The target is the trehalose-6-phosphate phosphatase-related protein of Thermoplasma acidophilum.

Target sequence: MIFLDYDGTLVPIIMNPEESYADAGLLSLISDLKERFDTYIVTGRSPEEISRFLPLDINMICYHGACSKINGQIVYNNGSDRFLGVFDRIYEDTRSWVSDFPGLRIYRKNLAVLYHLGLMGADMKPKLRSRIEEIARIFGVETYYGKMIIELRVPGVNKGSAIRSVRGERPAIIAGDDATDEAAFEANDDALTIKVGEGETHAKFHVADYIEMRKILKFIEMLGVQKKQ

Starting binder sequence: MSKFKVIKERVEKNEEKGKVLIASIVELGDYFIVEYQLIKNGKVIESVIEAISKKDEDKLEDVVKSYYKQFLGL

Folding the sequences together gives this model.
Amino acid sequence: MIFLDYDGTLVPIIMNPEESYADAGLLSLISDLKERFDTYIVTGRSPEEISRFLPLDINMICYHGACSKINGQIVYNNGSDRFLGVFDRIYEDTRSWVSDFPGLRIYRKNLAVLYHLGLMGADMKPKLRSRIEEIARIFGVETYYGKMIIELRVPGVNKGSAIRSVRGERPAIIAGDDATDEAAFEANDDALTIKVGEGETHAKFHVADYIEMRKILKFIEMLGVQKKQ
Amino acid sequence: MSKFKVIKERVEKNEEKGKVLIASIVELGDYFIVEYQLIKNGKVIESVIEAISKKDEDKLEDVVKSYYKQFLGL
Repeated sequence: MIFLDYDGTLVPIIMNPEESYADAGLLSLISDLKERFDTYIVTGRSPEEISRFLPLDINMICYHGACSKINGQIVYNNGSDRFLGVFDRIYEDTRSWVSDFPGLRIYRKNLAVLYHLGLMGADMKPKLRSRIEEIARIFGVETYYGKMIIELRVPGVNKGSAIRSVRGERPAIIAGDDATDEAAFEANDDALTIKVGEGETHAKFHVADYIEMRKILKFIEMLGVQKKQ
Repeated sequence: MSKFKVIKERVEKNEEKGKVLIASIVELGDYFIVEYQLIKNGKVIESVIEAISKKDEDKLEDVVKSYYKQFLGL
């Protein structure tokens, strides 16, 4: 089985998160790969975002494990469907903050609200963070801190347990680039784990960037063709 | 003195994929407040909101077009 993070693993990290489209080479690679192996995208993104960026019929673990798309059907994990509507209320209560915080962008998804602060002045960030943390306590949701983002998400989910629930004890390849993928490596230390990019890792293997990751996936796909014959 | 008013509402469709993007632009003080709503099967599935300085009014149409392209896959 193969489990792949998207941003920073298959595509570069970019300033505008709505622009993370797969190029034709990636589409062809993943299309060929999924014909040989059980292949999953494992991401903090929504199923709708991944379907837009990677328009393939592919299985997904989304929202850091809160929700999956398996054979075209949405499945809510660990009672995460009780948070449907909560993020709508968070968005309605906080969307006016864009007028208080120059450079702030706010993204609403079904199971997340993301505050993009990459264009904000550094002096305003602590005040915004404090407001977001208060909202998280009021609504009983979890706060994730990225480089340019603060994301409110479903509590008690992670990529590692979601991957384990899908794969059981079956052999797997797991690749990713950030702290949420490190948790997946630790929880699946019996798998072939690959860190993409620089930094300390619990993964067994390391590759320089998403370009090298794609080369490795092409090699794995080619081995799958030979093995089938 | 500034109050919320809808200055412009732009509706764009991708009928093949059953998607609609609504962009709502409201003037507030020194800013335009722009909200995008992506609708599929009669439900808002994604929303984005930002404030654009009135000093950048000449960029407003390009920002709206960019979101249209990205959310509708055109």

All structures described here, and every gain, loss or neutral effect, are computed rather than measured.

The first trial makes V48Y in binder strand 4, where Val48 rests against target Tyr107. Predicted binding is weaker than for the starting design, which remains the incumbent. The tyrosine keeps that contact and also reaches target Arg105, which loses its contact with binder Glu50. The larger ring may be displacing a useful neighbour.

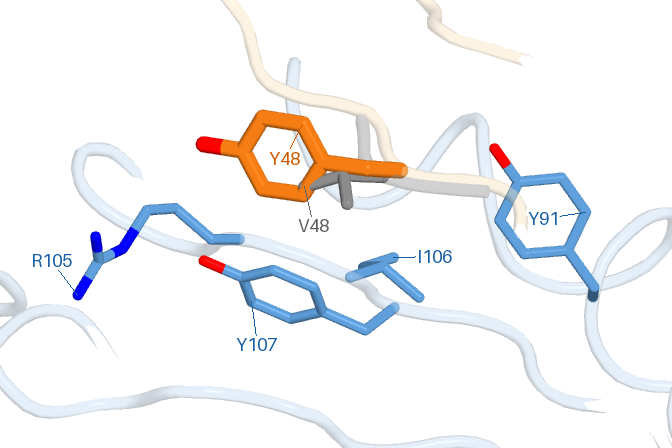
V48Y, with the old side chain in gray, the new one in orange, and target Tyr91, Arg105, Ile106 and Tyr107 in blue. Each close-up shows one of several predicted models, with close polar atoms joined by dashes; some don't hold up in repeat predictions, and the text doesn't count them.

Trial 2 combines I45H/A51Y/Q70L. In strand 4, Ile45 touches target Glu48 and forms a backbone hydrogen bond to Arg108, while Ala51 meets target Val98. Gln70, in helix 1, lies against target Glu18 and Tyr21, with a backbone hydrogen bond to the latter. Predicted affinity is far lower, and the binder cannot be placed reliably. Tyrosine may be too bulky for the alanine's position, but no single edit can be blamed.

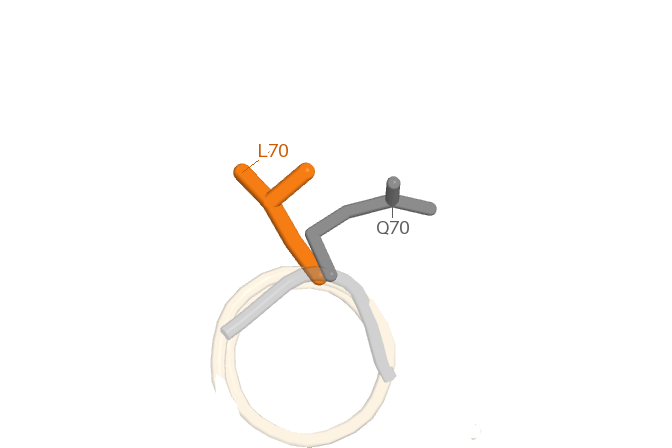
Q70L, with the incumbent superposed on the variant and no target residue near enough to draw.

In trial 3, I45E/E46D/E50M/K69V, Ile45 changes along with Glu46, which forms a salt bridge to target Arg52, Glu50, which touches target Arg105, and the helical Lys69, which grazes target Tyr21. The modelled interface deteriorates. Glu45 and Asp46 both pair with target Arg52, Met50 still meets Arg105, and Val69 makes no lasting contact. Several contacts appear elsewhere, though binder Glu35 stops packing against target Tyr91. These changes do not clearly explain the decline.

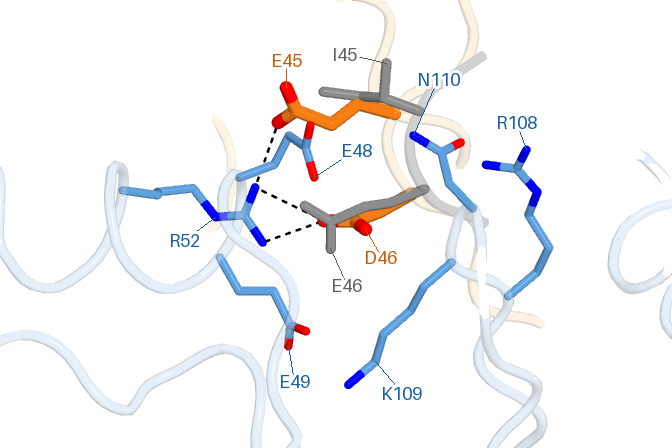
I45E/E46D near target Glu48, Glu49, Arg52 and Arg108.

Trial 4 tests E35W/S47E/I49W/F71E. Glu35, in strand 3, hydrogen-bonds to target Tyr91 and pairs with Arg95. Ser47 and Ile49 bond backbone to backbone with target Arg108 and Ile106, respectively, as paired β-strands do. Both touch target Tyr91, and the isoleucine also reaches Arg95 and Val98. The helical Phe71 leans on target Arg52. Predicted binding is much weaker, with no dependable binding mode. Two tryptophans might crowd the strand pairing, although the new glutamates could also be responsible.

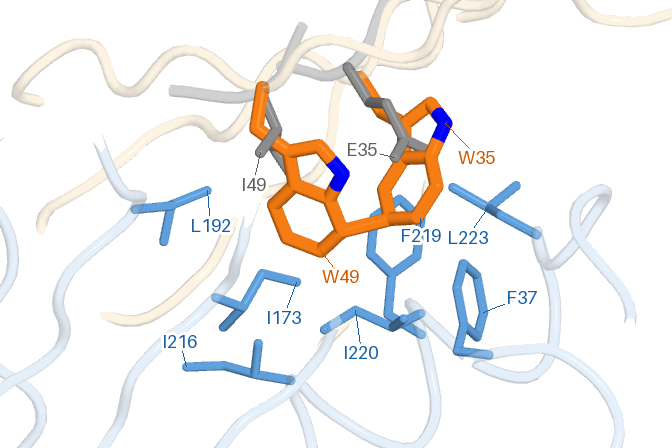
I49W/E35W, with the incumbent superposed on the variant, near target Phe37, Leu192, Ile216 and Phe219.

Trial 5, Q70I, replaces the helix 1 glutamine beside target Glu18 and Tyr21. The modelled interface improves slightly, and this design becomes the incumbent. Ile70 contacts target Glu18 and Glu19 and keeps the backbone bond to Tyr21, while binder Tyr67 gains a hydrogen bond to target Arg105. The helix may sit a little better against this target loop.

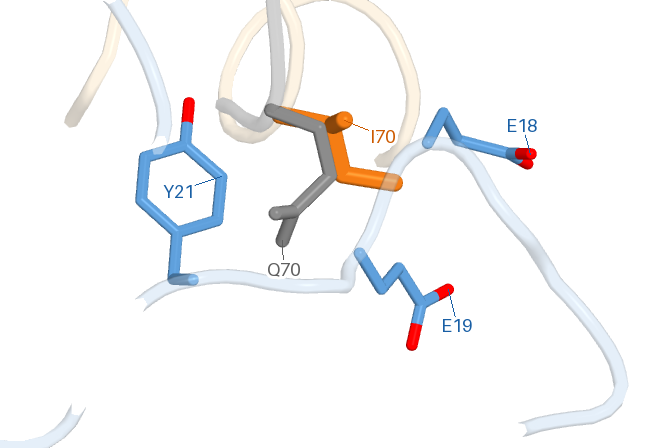
Q70I beside target Glu18, Glu19 and Tyr21.

The sixth trial is S47I, at the strand 4 serine that touches target Tyr91 and Arg108. Predicted affinity is essentially unchanged, and the edit is not kept. Ile47 preserves both contacts and the backbone pairing, which suggests room for a branched side chain. Any benefit may be offset elsewhere: binder Ile49 loses target Arg95, and target Arg105 loses its packing with binder Val48 and the salt bridge that Glu50 makes in the incumbent.

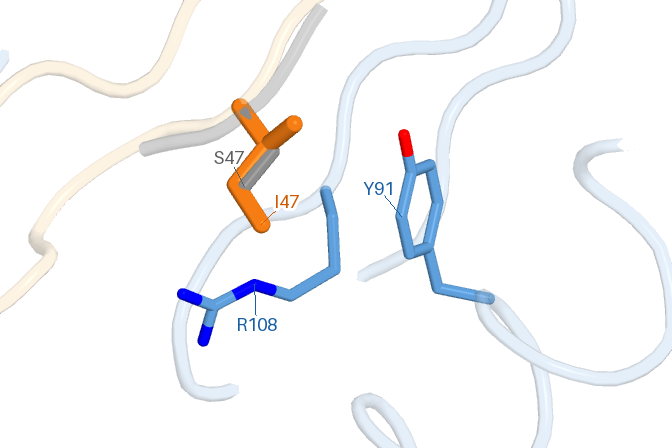
S47I with target Tyr91 and Arg108.

Trial 7 makes Y67M in helix 1, where Tyr67 touches target Glu18 and hydrogen-bonds to Arg105. Predicted binding stays about level, so the incumbent stands. Met67 retains the Glu18 contact without the hydrogen bond, while binder Ser2 and Phe4 now reach target Ser96, and Phe4 also Arg95. The bond appears dispensable, unless these new contacts compensate for it.

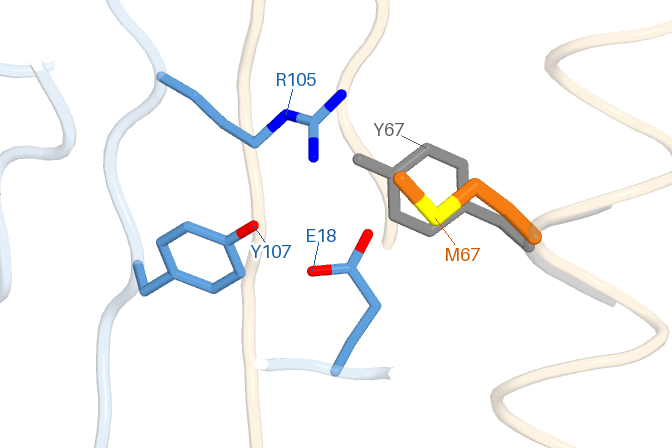
Y67M with target Glu18, Arg105 and Tyr107.

Trial 8, E35A/L38Y/V44Y/E50Q, spans strands 3 and 4. Glu35 engages target Tyr91 and Arg95, Leu38 brushes target Arg52, Val44 makes a backbone hydrogen bond to target Arg108, and Glu50 pairs with target Arg105. The modelled interface deteriorates sharply. The binder moves to another surface, with Ala35 against target Leu192 and Phe205 and the other new residues making little or no contact. Removing two salt bridges plausibly undermines the original site, though the four edits are not separated.

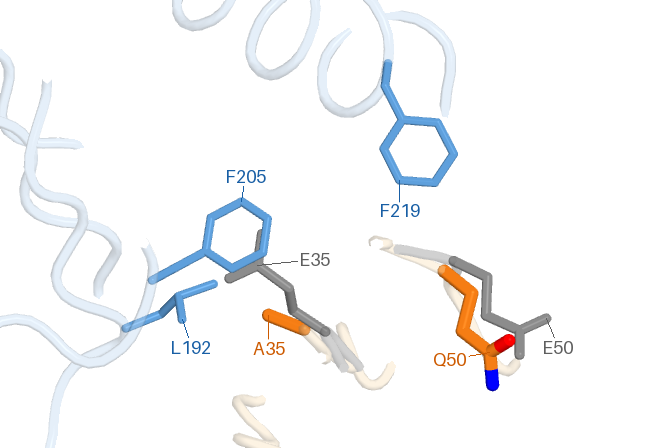
E35A/E50Q, with the incumbent superposed on the variant, near target Leu192, Phe205 and Phe219.

In trial 9, E50V alone replaces the strand 4 glutamate paired with target Arg105. Predicted affinity is lower. Val50 touches the arginine but cannot complement its charge. Binder Val48 and Tyr67 also lose their contacts with it, and binder Phe71 parts from target Arg52. The glutamate may help position Arg105 for its neighbours, a reading compatible with trial 3, which included E50M.

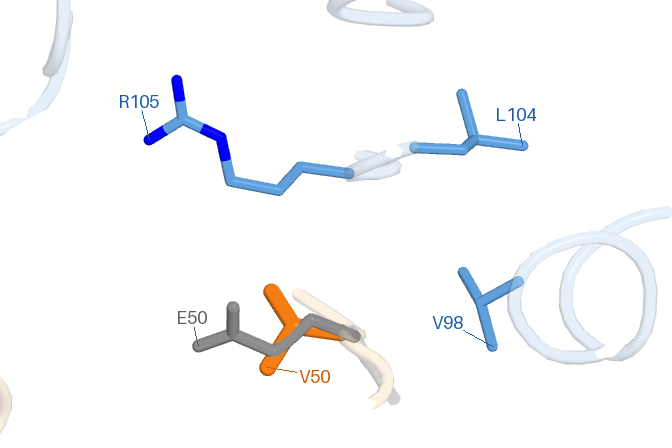
E50V near target Val98, Leu104 and Arg105.

Trial 10 introduces K3R/K19L/S66R/I70A. Lys3 in a loop, Lys19 in strand 2 and Ser66 in helix 1 have no persistent target contacts, whereas Ile70 touches target Glu18 and Glu19. Predicted binding is stronger, and all four edits enter the incumbent. Arg66 forms salt bridges with both glutamates, although it sits near the similarly charged target Arg105. Ala70 keeps the contact with target Glu18 and the backbone bond to Tyr21. Leu19 skims target Arg52, which binder Leu38 now packs against, and Arg3 remains unengaged. Target Arg105 loses its packing with binder Val48 and its bonds to Glu50 and Tyr67. The gain could come from charge pairing, the smaller residue at position 70 or repacking around Arg52.

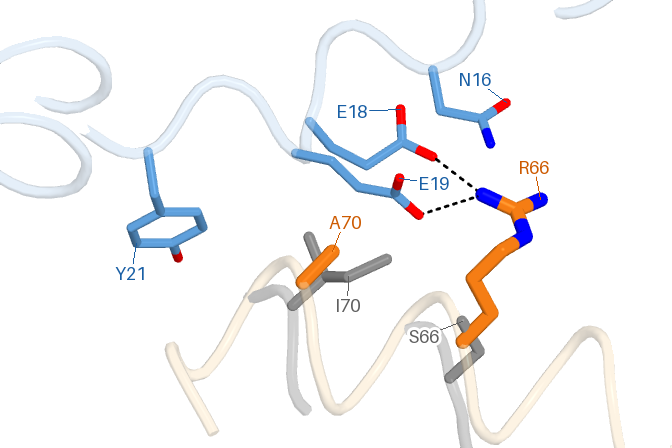
I70A/S66R beside target Asn16, Glu18, Glu19 and Tyr21.

Trial 11 is D58P, at a helix 1 aspartate with no stable target contact. There is little change in predicted affinity, and the edit is dropped. The proline likewise stays off the target, which probably accounts for the neutral result despite some rearranged contacts elsewhere.

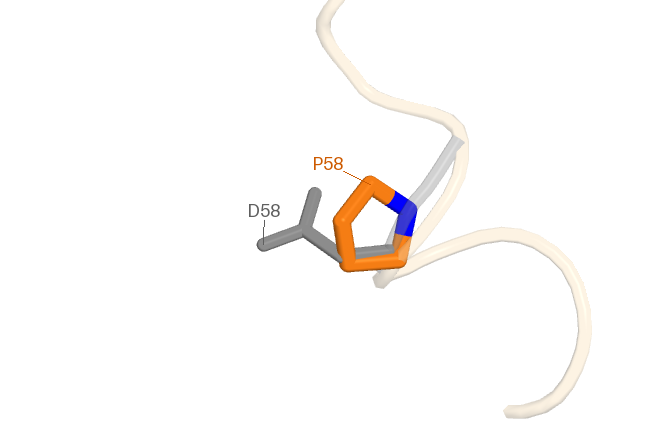
D58P, with no target residue within drawing range.

Trial 12, S47Y/I49Y/R66N, alters the two strand-pairing residues that touch target Tyr91, together with the arginine bridging target Glu18 and Glu19. Predicted affinity is much lower, and no trustworthy complex emerges. As in trial 4, larger side chains at binder positions 47 and 49 may keep the strands apart, but their effects are not isolated.

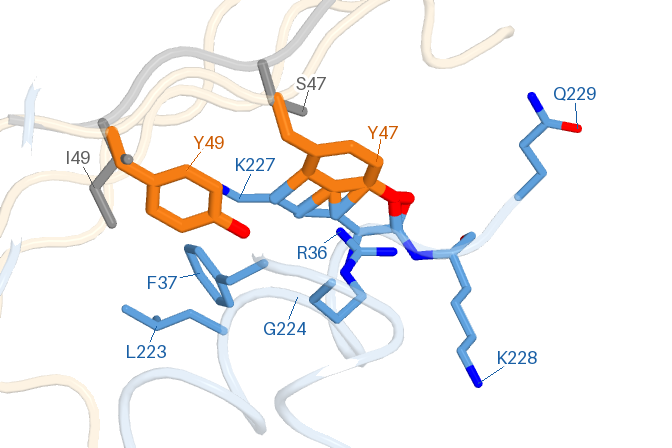
I49Y/S47Y, with the incumbent superposed on the variant, near target Arg36, Phe37, Leu223 and Lys227.

In trial 13, R66D reverses the charge of the helix residue paired with target Glu18 and Glu19. Predicted binding is about the same, and the incumbent keeps Arg66. Asp66 has no sustained contact, while binder Ala70 gains a backbone hydrogen bond to target Arg52. The salt bridges therefore seem to add little, perhaps because water competes for them or target Arg105 repels the arginine. They are unlikely to explain trial 10 by themselves.

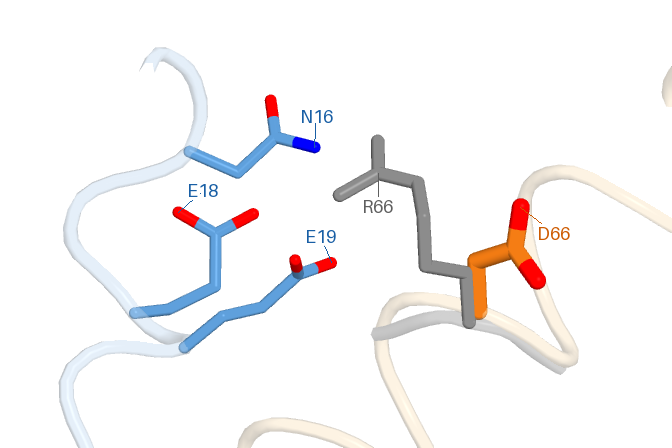
R66D near target Asn16, Glu18 and Glu19.

Trial 14 applies I49D/A51I/Y67R. Ile49 sits among target Tyr91, Arg95, Val98 and Ile106, Ala51 meets target Val98, and Tyr67 touches target Glu18. Predicted binding is far weaker, and the binder's placement becomes uncertain. Burying a carboxylate in the largely nonpolar surroundings of position 49 is a likely cost, though either accompanying edit may contribute.

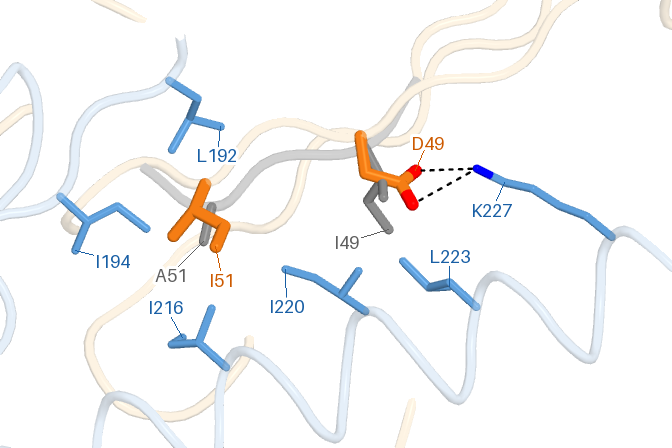
I49D/A51I, with the incumbent superposed on the variant, near target Leu192, Ile194, Ile216 and Ile220.

Trial 15 makes V44L/S47I/F71Y. Val44 has a backbone hydrogen bond to target Arg108, Ser47 touches target Tyr91 and Arg108, and Phe71 lies against target Glu18 and Arg52. Predicted affinity is slightly higher, and the edits are retained. Ile47 and Tyr71 keep their predecessors' contacts, while Leu44 loses the hydrogen bond and only grazes target Arg108 and Asn110. Binder Arg66 reaches target Asn16, and binder Leu38 and Glu46 lose their interactions with target Arg52. The contacts offer no clear reason for the gain, and S47I alone is neutral in an earlier background.

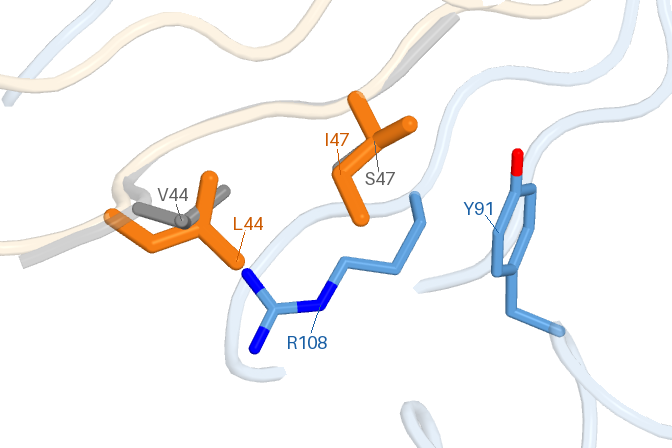
S47I/V44L with target Tyr91 and Arg108.

The design from trial 15 is the best overall. It carries K3R/K19L/V44L/S47I/S66R/Q70A/F71Y, its interface is modelled with confidence, and its predicted binding is far stronger than that of the starting design.

Final binder sequence: MSRFKVIKERVEKNEEKGLVLIASIVELGDYFIVEYQLIKNGKLIEIVIEAISKKDEDKLEDVVKRYYKAYLGL

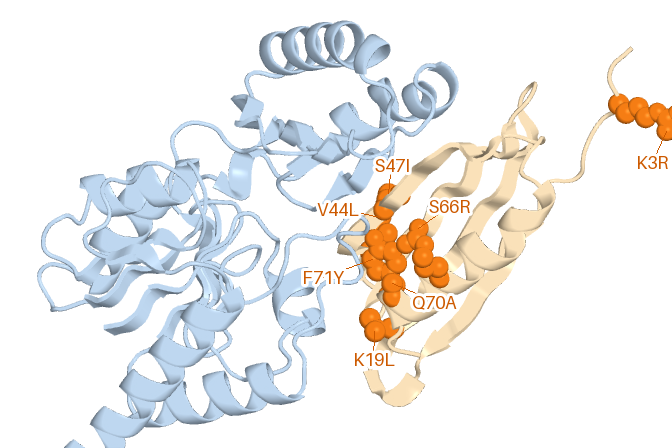
The final complex, with the target in pale blue, the binder in pale orange and side chains that differ from the start as orange spheres.

Against this target, the predictions favor a binder strand that pairs through positions 47 and 49 with the backbone of target Arg108 and Ile106. Position 47 accepts serine or isoleucine, and valine is preferred to tyrosine at 48. The best designs keep compact nonpolar residues, Ile33, Ile49 and Ala51, around target Val98. They also keep Glu35 facing target Tyr91 and Arg95, and Glu50 beside target Arg105.

The binder helix, which faces target Glu18, Glu19, Tyr21 and Arg52, appears more tolerant. Improved designs have isoleucine or alanine at 70 and an aromatic residue at 71. Position 67 takes tyrosine or methionine, and the charge at 66 matters little.

The predictions argue against a bulky ring at 48 and against exchanging Glu50 for a nonpolar residue. They also disfavor aromatic or charged residues at 49, larger residues at 51 and the loss of Glu35, although these three warnings rest only on combined edits.